# Substitutions in a minibinder against the GTPase Der

The target is a bacterial GTPase Der C-terminal KH-domain-like domain-containing protein, or possibly one domain of it.

Target sequence: MSIQPKGINFEDLRLINESVENFCTPILILNKWDLLNEDDKDRINKNIKVQLKKFTWLKILRISALTKKGLNKFSTTLDEINLQLNNRVDTSDLNLYFRELWVANPPHPFRGRRAKLKYVTQYDTEPPSFSFNLSSRIPKNYISFIENMLRKDHNFKNIALKIKVKT

Starting binder: MSELDVIVLAVPPRNISRDAKVIGIELKKDEDGNYTATATFYDPEAKEQGNKVTLTLLSSSEAAEDFFNF

In silico complex, binder last:
Amino acid sequence: MSIQPKGINFEDLRLINESVENFCTPILILNKWDLLNEDDKDRINKNIKVQLKKFTWLKILRISALTKKGLNKFSTTLDEINLQLNNRVDTSDLNLYFRELWVANPPHPFRGRRAKLKYVTQYDTEPPSFSFNLSSRIPKNYISFIENMLRKDHNFKNIALKIKVKT
Amino acid sequence: MSELDVIVLAVPPRNISRDAKVIGIELKKDEDGNYTATATFYDPEAKEQGNKVTLTLLSSSEAAEDFFNF
């Protein structure tokens, strides 16, 4: 019984996971995308969404075989990622943003404590790295929420980030 | 028979000038059969390197040859 890949294979997924663990930013390229029928596109899109549910921010390029412009699109993506890697957010801006976020969307209690935000800083850019000084620890899903908000609102849309929590 | 090529490239977290632009990409295959891509940036702030900075991108896909053979 032969089963063809219906998404990204194990080695590609392994590279994505290892890359993010080392704060490298993966780019997924789906070349010859235009040669698939709509049923195959839908199946592959659904499978990739499940396979990459931890990496919703990952850049995915769907490239047409007919136009042969894939390398230009990839080069533009590298330029966009470099801009994000160069981004530094002022401490005053970070604290204003996250103090408002903490009021609007506080973390759930974790081990009987609800963490309060003391302050946040961006202490590095290689990778973009943030220190959140808190009164107590927070659950992993709130760390993911913080990462999503940094990506959404502070121009780190498609890159790996490093979050350090200090208590 | 699927004709989709799936390629993963990993961009290292290296700080290159925000004004830098990609000017070239080169694919290499090592003796173990692994593919790497090297992107060259023109970086006006890297005068000591001739205004060129390179990044090595990792790929595990044999389909990379088709994508980079434009």

All structures and binding effects described here are predicted by computation, not measured.

## The first strand and its neighbours

Round 1 takes the starting binder as the reference and changes aspartate 5 to tyrosine, arginine 18 to glutamate and isoleucine 25 to threonine. Binder Asp5 pairs its backbone with target Asn31 and forms a salt bridge with Lys32. Binder Arg18 rests against target Leu83 and Asn86, and Ile25 against Phe74. Predicted binding is greatly reduced. No reliable pose emerges, so the lost salt bridge, reversed charge and smaller hydrophobic surface all remain possible causes.

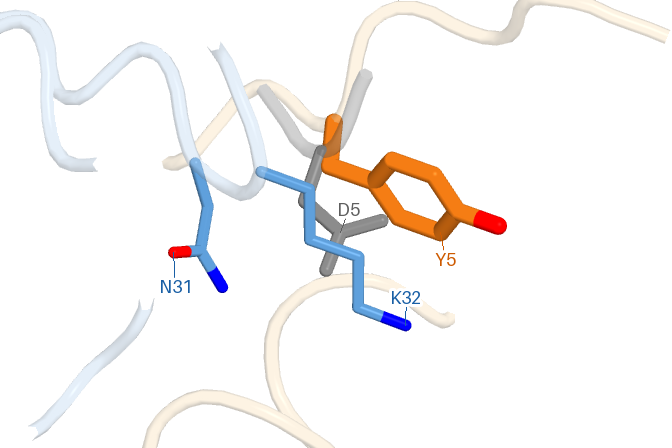
Aspartate 5 to tyrosine beside target Asn31 and Lys32, with the old side chain gray, the new one orange and target residues blue. Dashes in these pictures mark polar contacts in a single prediction; the text goes by what most predictions agree on, which may be fewer bonds.

Round 2 changes alanine 10 to glycine, valine 22 to leucine and phenylalanine 41 to valine. Binder Val22 touches target Ser75 and Leu78, and its backbone hydrogen-bonds to Asp79; the other two only graze the target. Predicted affinity is far lower, and the binder cannot be placed with confidence. Glycine may loosen the first strand, or leucine may crowd the target helix.

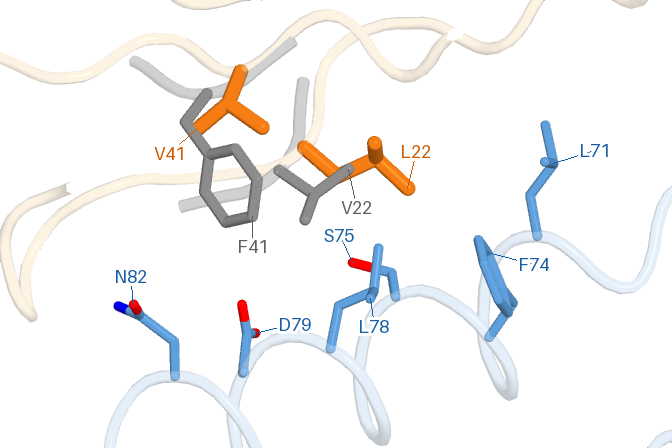
Valine 22 to leucine and phenylalanine 41 to valine, near target Ser75, Leu78 and Asp79.

Round 3 changes isoleucine 7 to alanine, valine 22 to isoleucine, serine 60 to tryptophan and phenylalanine 70 to arginine. Their respective target partners include Ile29, Leu78, Asp12 and Leu71. The set is predicted to destabilize the complex severely. There is no trustworthy pose to inspect, but alanine and arginine plausibly give up hydrophobic packing.

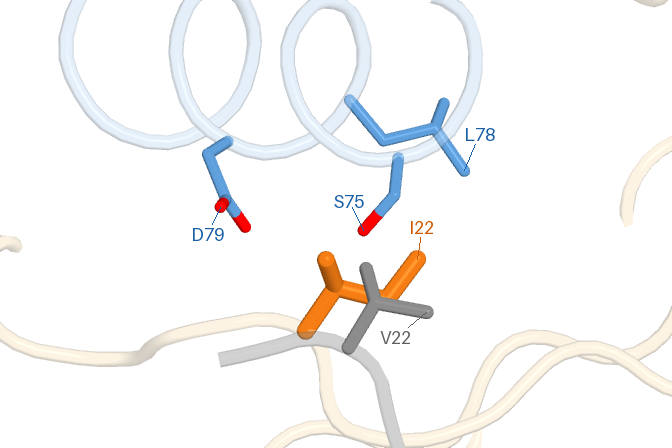
Valine 22 to isoleucine, with target Ser75, Leu78 and Asp79.

## The face along the target's helices

Round 4 changes isoleucine 16 to serine, arginine 18 to threonine and phenylalanine 68 to valine. The first two lie along target Asn82, Leu83 and Asn86, while the third covers Leu71 and Phe74. Predicted binding is reduced. None of the new residues holds a lasting contact, suggesting that they are too short to reach these helices.

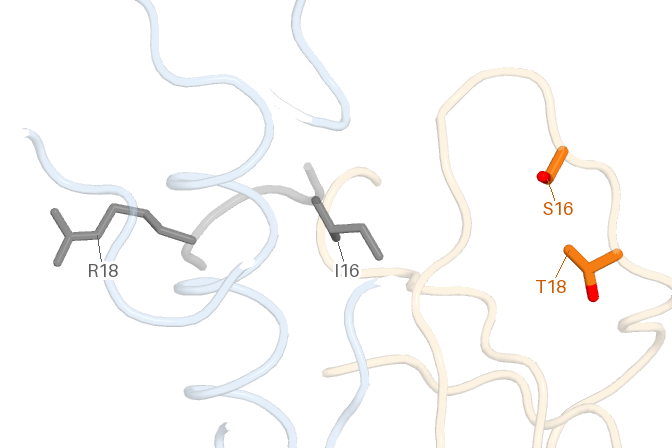
Isoleucine 16 to serine and arginine 18 to threonine, with the old binder overlaid on the new pose and no target residue near enough to draw.

Round 5 changes glutamate 3 to methionine, alanine 39 to isoleucine, leucine 57 to methionine and phenylalanine 67 to tyrosine. The first two hardly reach the target. Binder Leu57 touches target Phe74 and Leu78, and binder Phe67 fills a patch including Ile29, Leu71 and Phe74. Predicted affinity is lower. Binder Ile39 gains target Phe74, but Met57 and Tyr67 make no stable contact, a loss that probably outweighs the gain.

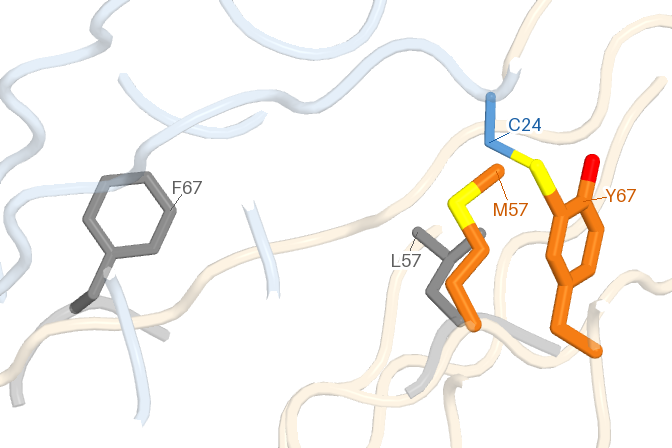
Phenylalanine 67 to tyrosine and leucine 57 to methionine, with target Cys24 and the old binder overlaid on the new pose.

Round 6 changes alanine 10 to arginine, alanine 20 to valine and phenylalanine 41 to histidine. Binder Ala10 brushes target Ser19 and Cys24 through Pro26; the others brush Asp79 and Asn82. Predicted binding falls sharply. No dependable pose results, perhaps because a lightly touching position need not have room for arginine.

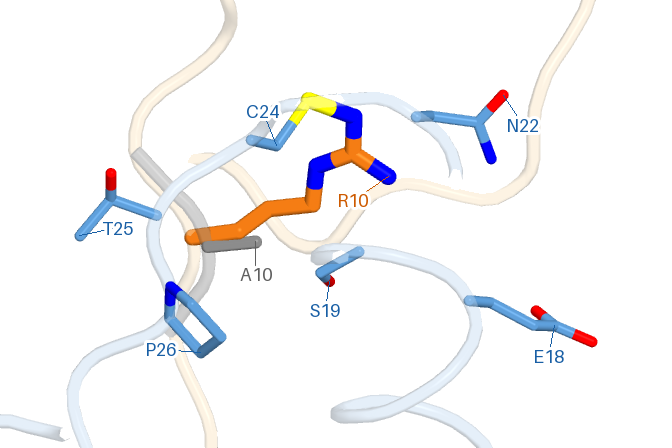
Alanine 10 to arginine, near target Ser19, Cys24, Thr25 and Pro26.

Round 7 changes leucine 57 to phenylalanine, leucine 58 to arginine and phenylalanine 70 to leucine. Binder Leu57 sits on target Phe74 and Leu78, binder Phe70 on Leu71, and binder Leu58 has no regular partner. Predicted binding is essentially unchanged, so the reference stays. The new phenylalanine keeps the leucine's partners, while position 70 loses contact. Binder Arg58 touches target Leu15 and forms a salt bridge with Glu18, but also approaches the positive Arg14, so gains and costs may cancel.

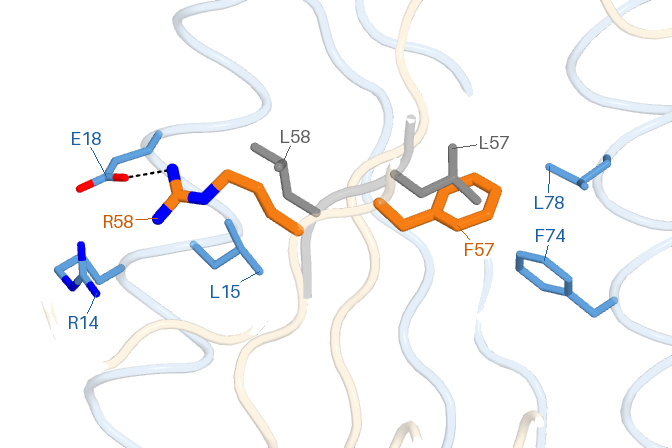
Leucine 57 to phenylalanine and leucine 58 to arginine, with target Arg14, Glu18, Phe74 and Leu78.

## The paired strand and its flanking loops

Round 8 changes valine 11 to isoleucine, isoleucine 16 to methionine, alanine 39 to leucine and serine 60 to aspartate. On the target, the first contacts Thr25 and Ile27, the second Asn82 and Asn86, the third grazes Leu78, and the fourth hydrogen-bonds to Asp12. The combination is predicted to destabilize the complex. The pose shifts, and binder Ile11 adds target Ile81, but the other new residues lack lasting contacts. Aspartate near target Asp12 may be repelled.

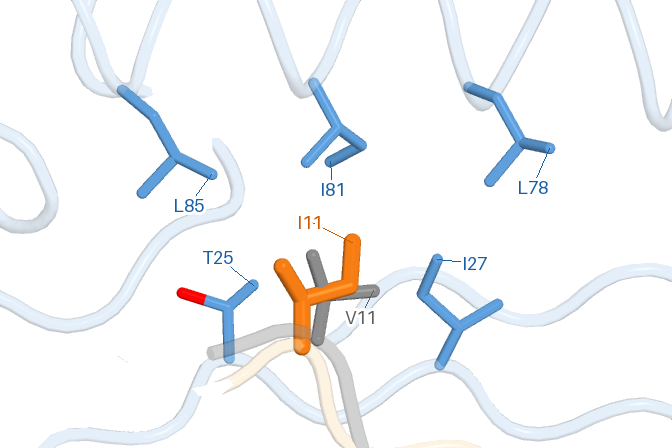
Valine 11 to isoleucine, with target Thr25, Ile27 and Ile81.

Round 9 changes leucine 4 to tyrosine, valine 8 to isoleucine and phenylalanine 68 to methionine. Binder Leu4 lies among target Leu30, Trp33, Leu36 and Ile44. Binder Val8 meets target Asp12, Leu15 and Ile16, and binder Phe68 meets Leu71 and Phe74. Predicted binding is improved, and this design becomes the reference. The tyrosine loses target Trp33 but hydrogen-bonds to the backbone of Gly7, while the methionine has no firm contact. Binder Ile8 additionally reaches target Leu28, which may mean a better-filled hydrophobic pocket.

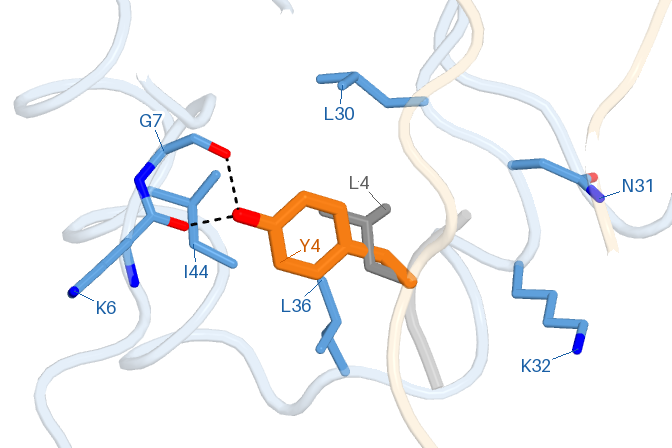
Leucine 4 to tyrosine, with target Gly7, Leu30, Leu36 and Ile44.

Round 10 changes aspartate 5 to phenylalanine, leucine 9 to tryptophan and isoleucine 16 to histidine. The first two pair their backbones with target Asn31 and Ile27, their side chains meeting Lys32 and Phe74. The third bonds through its backbone to target Asn86 and Glu126. Predicted affinity is much lower, with no credible pose. As in round 1, an aromatic ring cannot keep the salt bridge, and tryptophan may also obstruct strand pairing.

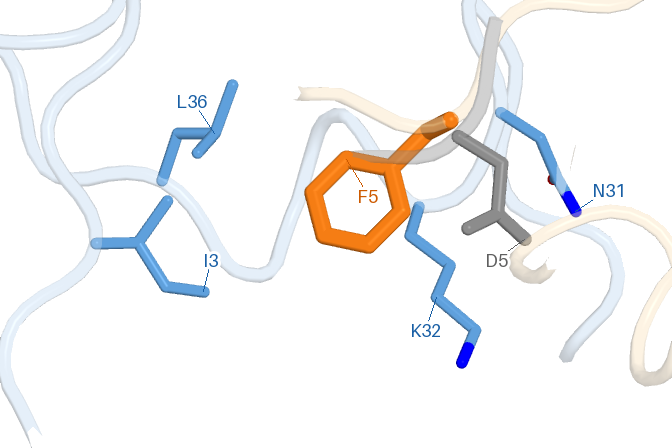
Aspartate 5 to phenylalanine, near target Asn31 and Lys32.

Round 11 changes tyrosine 4, arginine 14 and serine 17 each to asparagine. The tyrosine covers target Leu30, Leu36 and Ile44, the arginine grazes Glu126, and the serine's backbone bonds to Asn82. Predicted binding is greatly reduced. In a shifted pose, binder Asn14 touches target Glu126, Asn17 loses its bond, and Asn4 only brushes target Lys6. A small polar residue at position 4 probably leaves the hydrophobic patch uncovered.

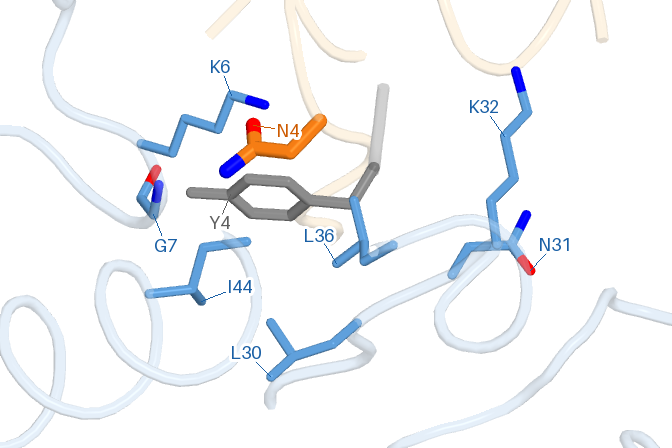
Tyrosine 4 to asparagine, with target Lys6, Leu30, Leu36 and Ile44.

Round 12 changes serine 2 to proline, tyrosine 4 to leucine, alanine 10 to glutamate and phenylalanine 67 to leucine. The serine grazes target Leu35, the tyrosine covers the Leu30 patch, the alanine skims Ser19 and Cys24, and the phenylalanine has no stable partner in this reference. Predicted affinity is lower. Binder Pro2 settles on target Leu35, Leu4 holds the patch, and Glu10 hydrogen-bonds to target Ser19. These contacts do not explain the decline, though packing lost elsewhere, on target Phe74, Ser75 and Ile81, might.

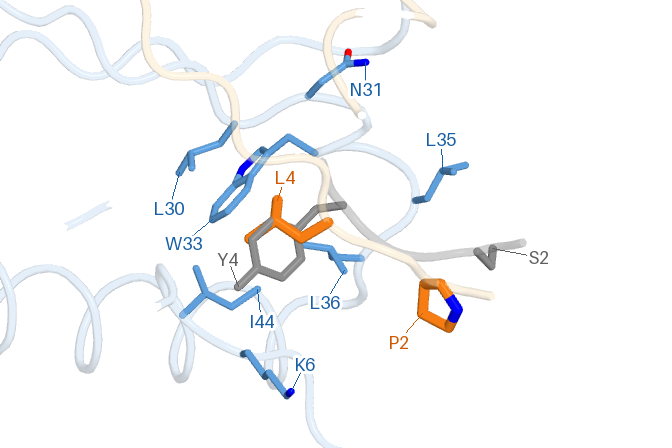
Tyrosine 4 to leucine and serine 2 to proline, with target Leu30, Trp33, Leu35 and Ile44.

Round 13 changes tyrosine 4 to leucine, asparagine 15 to alanine and serine 61 to asparagine. The tyrosine occupies the target's Leu30 patch, while the others lightly touch target Glu126 and Glu18, respectively. The set is predicted to stabilize the complex and becomes the reference. Binder Leu4 contacts target Leu30, Trp33 and Ile44, and binder Asn61 has no lasting partner. Binder Ala15 nestles against target Leu85, Asn86 and Glu126, with a backbone hydrogen bond to the last. Closer seating of this loop may help, although the alanine is not tested alone.

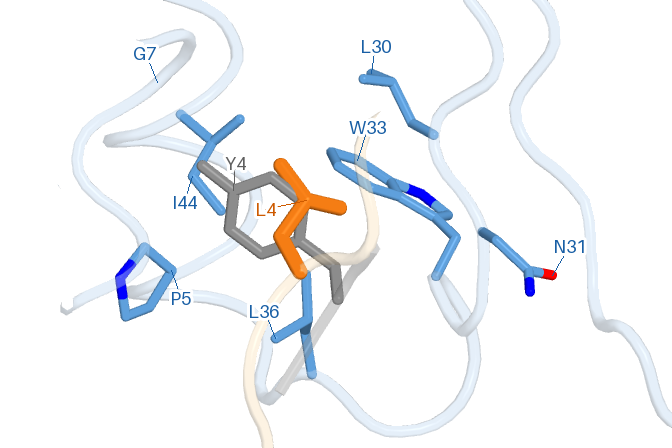
Tyrosine 4 to leucine, with target Leu30, Trp33 and Ile44.

## The second strand and the centre of the interface

Round 14 changes glutamate 26 to aspartate, leucine 27 to valine, lysine 47 to isoleucine and glutamate 48 to aspartate. None of the old residues consistently touches the target. Predicted affinity is higher, and all four substitutions pass into the reference. Of these, only Val27 gains a contact, with target Leu66; elsewhere, binder Phe41 meets target Asn82. The added packing may contribute, as may effects within the binder's fold.

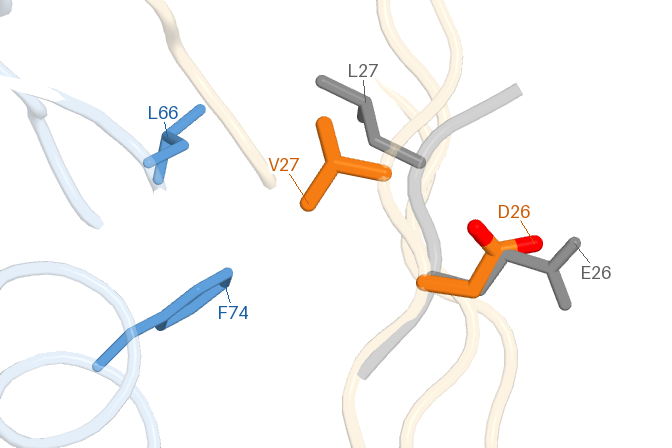
Leucine 27 to valine and glutamate 26 to aspartate, with target Leu66 and Phe74.

Round 15 changes valine 6 to tryptophan, arginine 18 to histidine and lysine 21 to asparagine. The valine skims target Ile8, Asp12 and Leu28 through Leu30, the arginine hydrogen-bonds to the backbone of Asn86, and the lysine grazes Asp79. Predicted binding drops steeply, leaving no reliable pose. Tryptophan may be too bulky beside the target strand, and histidine too short to keep the bond.

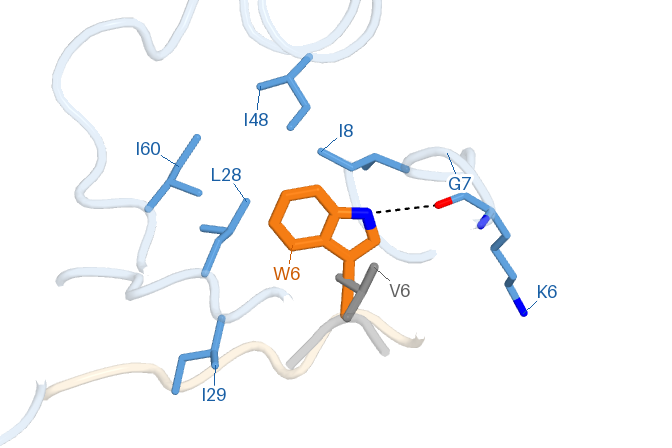
Valine 6 to tryptophan, near target Ile8, Leu28 and Ile29.

Round 16 changes isoleucine 8 to valine, alanine 10 to leucine, lysine 21 to arginine and valine 22 to threonine. The isoleucine reaches target Leu28, the alanine and lysine make glancing contacts, and the valine lies on Ser75, Leu78 and Asp79. These substitutions are predicted to destabilize the complex greatly. Binder Val8 loses target Leu28, and binder Thr22 trades Leu78 for another hydrogen bond to Asp79. Binder Leu10 gains packing on target Leu15, Ser19 and Pro26, while Arg21 changes little. The new contacts apparently cannot replace the lost hydrophobic ones.

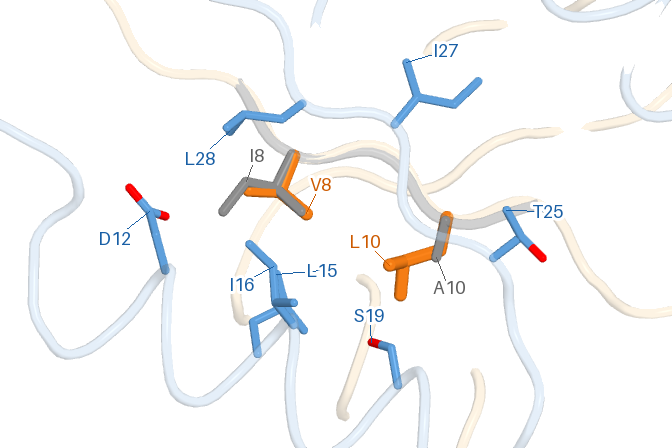
Isoleucine 8 to valine and alanine 10 to leucine, with target Leu15, Ile16, Ser19 and Leu28.

Round 17 changes proline 12 to tyrosine, proline 13 to aspartate and phenylalanine 41 to lysine. Binder Pro12 grazes target Cys24 and Leu85, binder Pro13 sits among Phe23, Cys24, Glu126 and Pro127, and binder Phe41 touches Asn82. Predicted affinity is far lower, and the binder finds no convincing position. Losing both prolines probably loosens the loop, and aspartate may repel target Glu126.

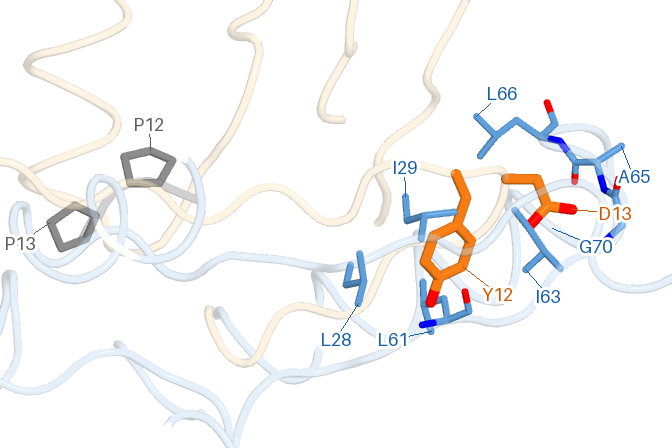
Proline 13 to aspartate and proline 12 to tyrosine, overlaid on the reference pose, with target Leu28, Ile29, Ile63 and Leu66.

Round 18 changes isoleucine 7 to phenylalanine, proline 13 to leucine and arginine 18 to lysine. The isoleucine pairs with target Ile29, the proline fits between Phe23 and Pro127, and the arginine bonds to Asn86. Predicted binding is severely reduced. Without a dependable pose the cause is uncertain, but preserving hydrophobicity and charge seems insufficient when shape changes.

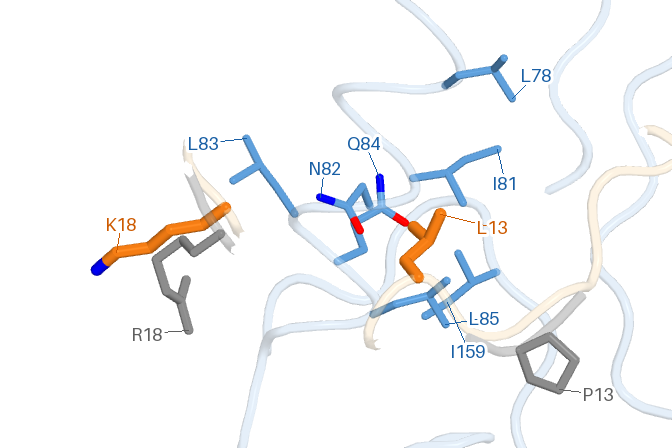
Proline 13 to leucine and arginine 18 to lysine, overlaid on the reference pose, with target Ile81, Asn82 and Leu85.

## The whole interface

The best design is that of round 14, with predicted binding far better than at the start. It carries Ile8 and Met68 from round 9, Ala15 and Asn61 from round 13, and Asp26, Val27, Ile47 and Asp48 from round 14. Position 4 is back to leucine.

Final binder: MSELDVIILAVPPRAISRDAKVIGIDVKKDEDGNYTATATFYDPEAIDQGNKVTLTLLSSNEAAEDFMNF

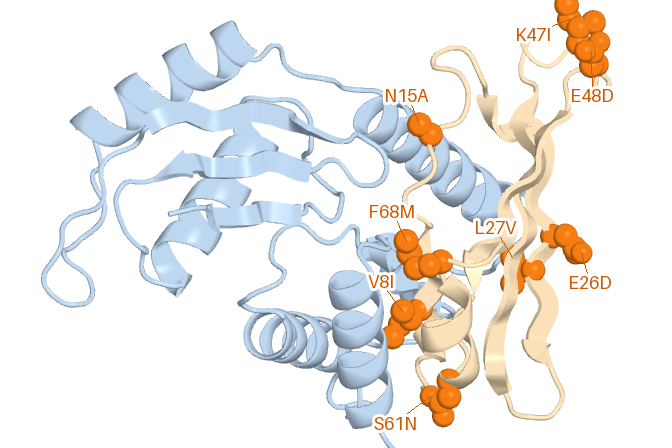
The final complex, with the target pale blue, the binder pale orange and side chains that differ from the start as orange spheres.

Because substitutions always come in groups, preferences at single positions are inferences. The predictions favor a binder strand whose residues 5, 7, 9 and 11 pair with the backbone of target Asn31, Ile29, Ile27 and Thr25. In this part of the binder they favor leucine or tyrosine at 4, aspartate at 5, aliphatic side chains at 6 through 9 and 11, notably isoleucine at 8, and alanine at 10.

In the following loop, they favor Pro13 against target Phe23 and Pro127, and Ala15, Ile16 and Arg18 around target Asn86. Binder Val22, Ile25, Val27, Phe41 and Leu57 supply a hydrophobic face for target Leu66, Phe74, Leu78 and their neighbours. The predictions disfavor designs with aromatic bulk in the paired strand, small polar residues at 4, 22 or 25, or replacements for the binder's Pro13, Arg18 or Phe41.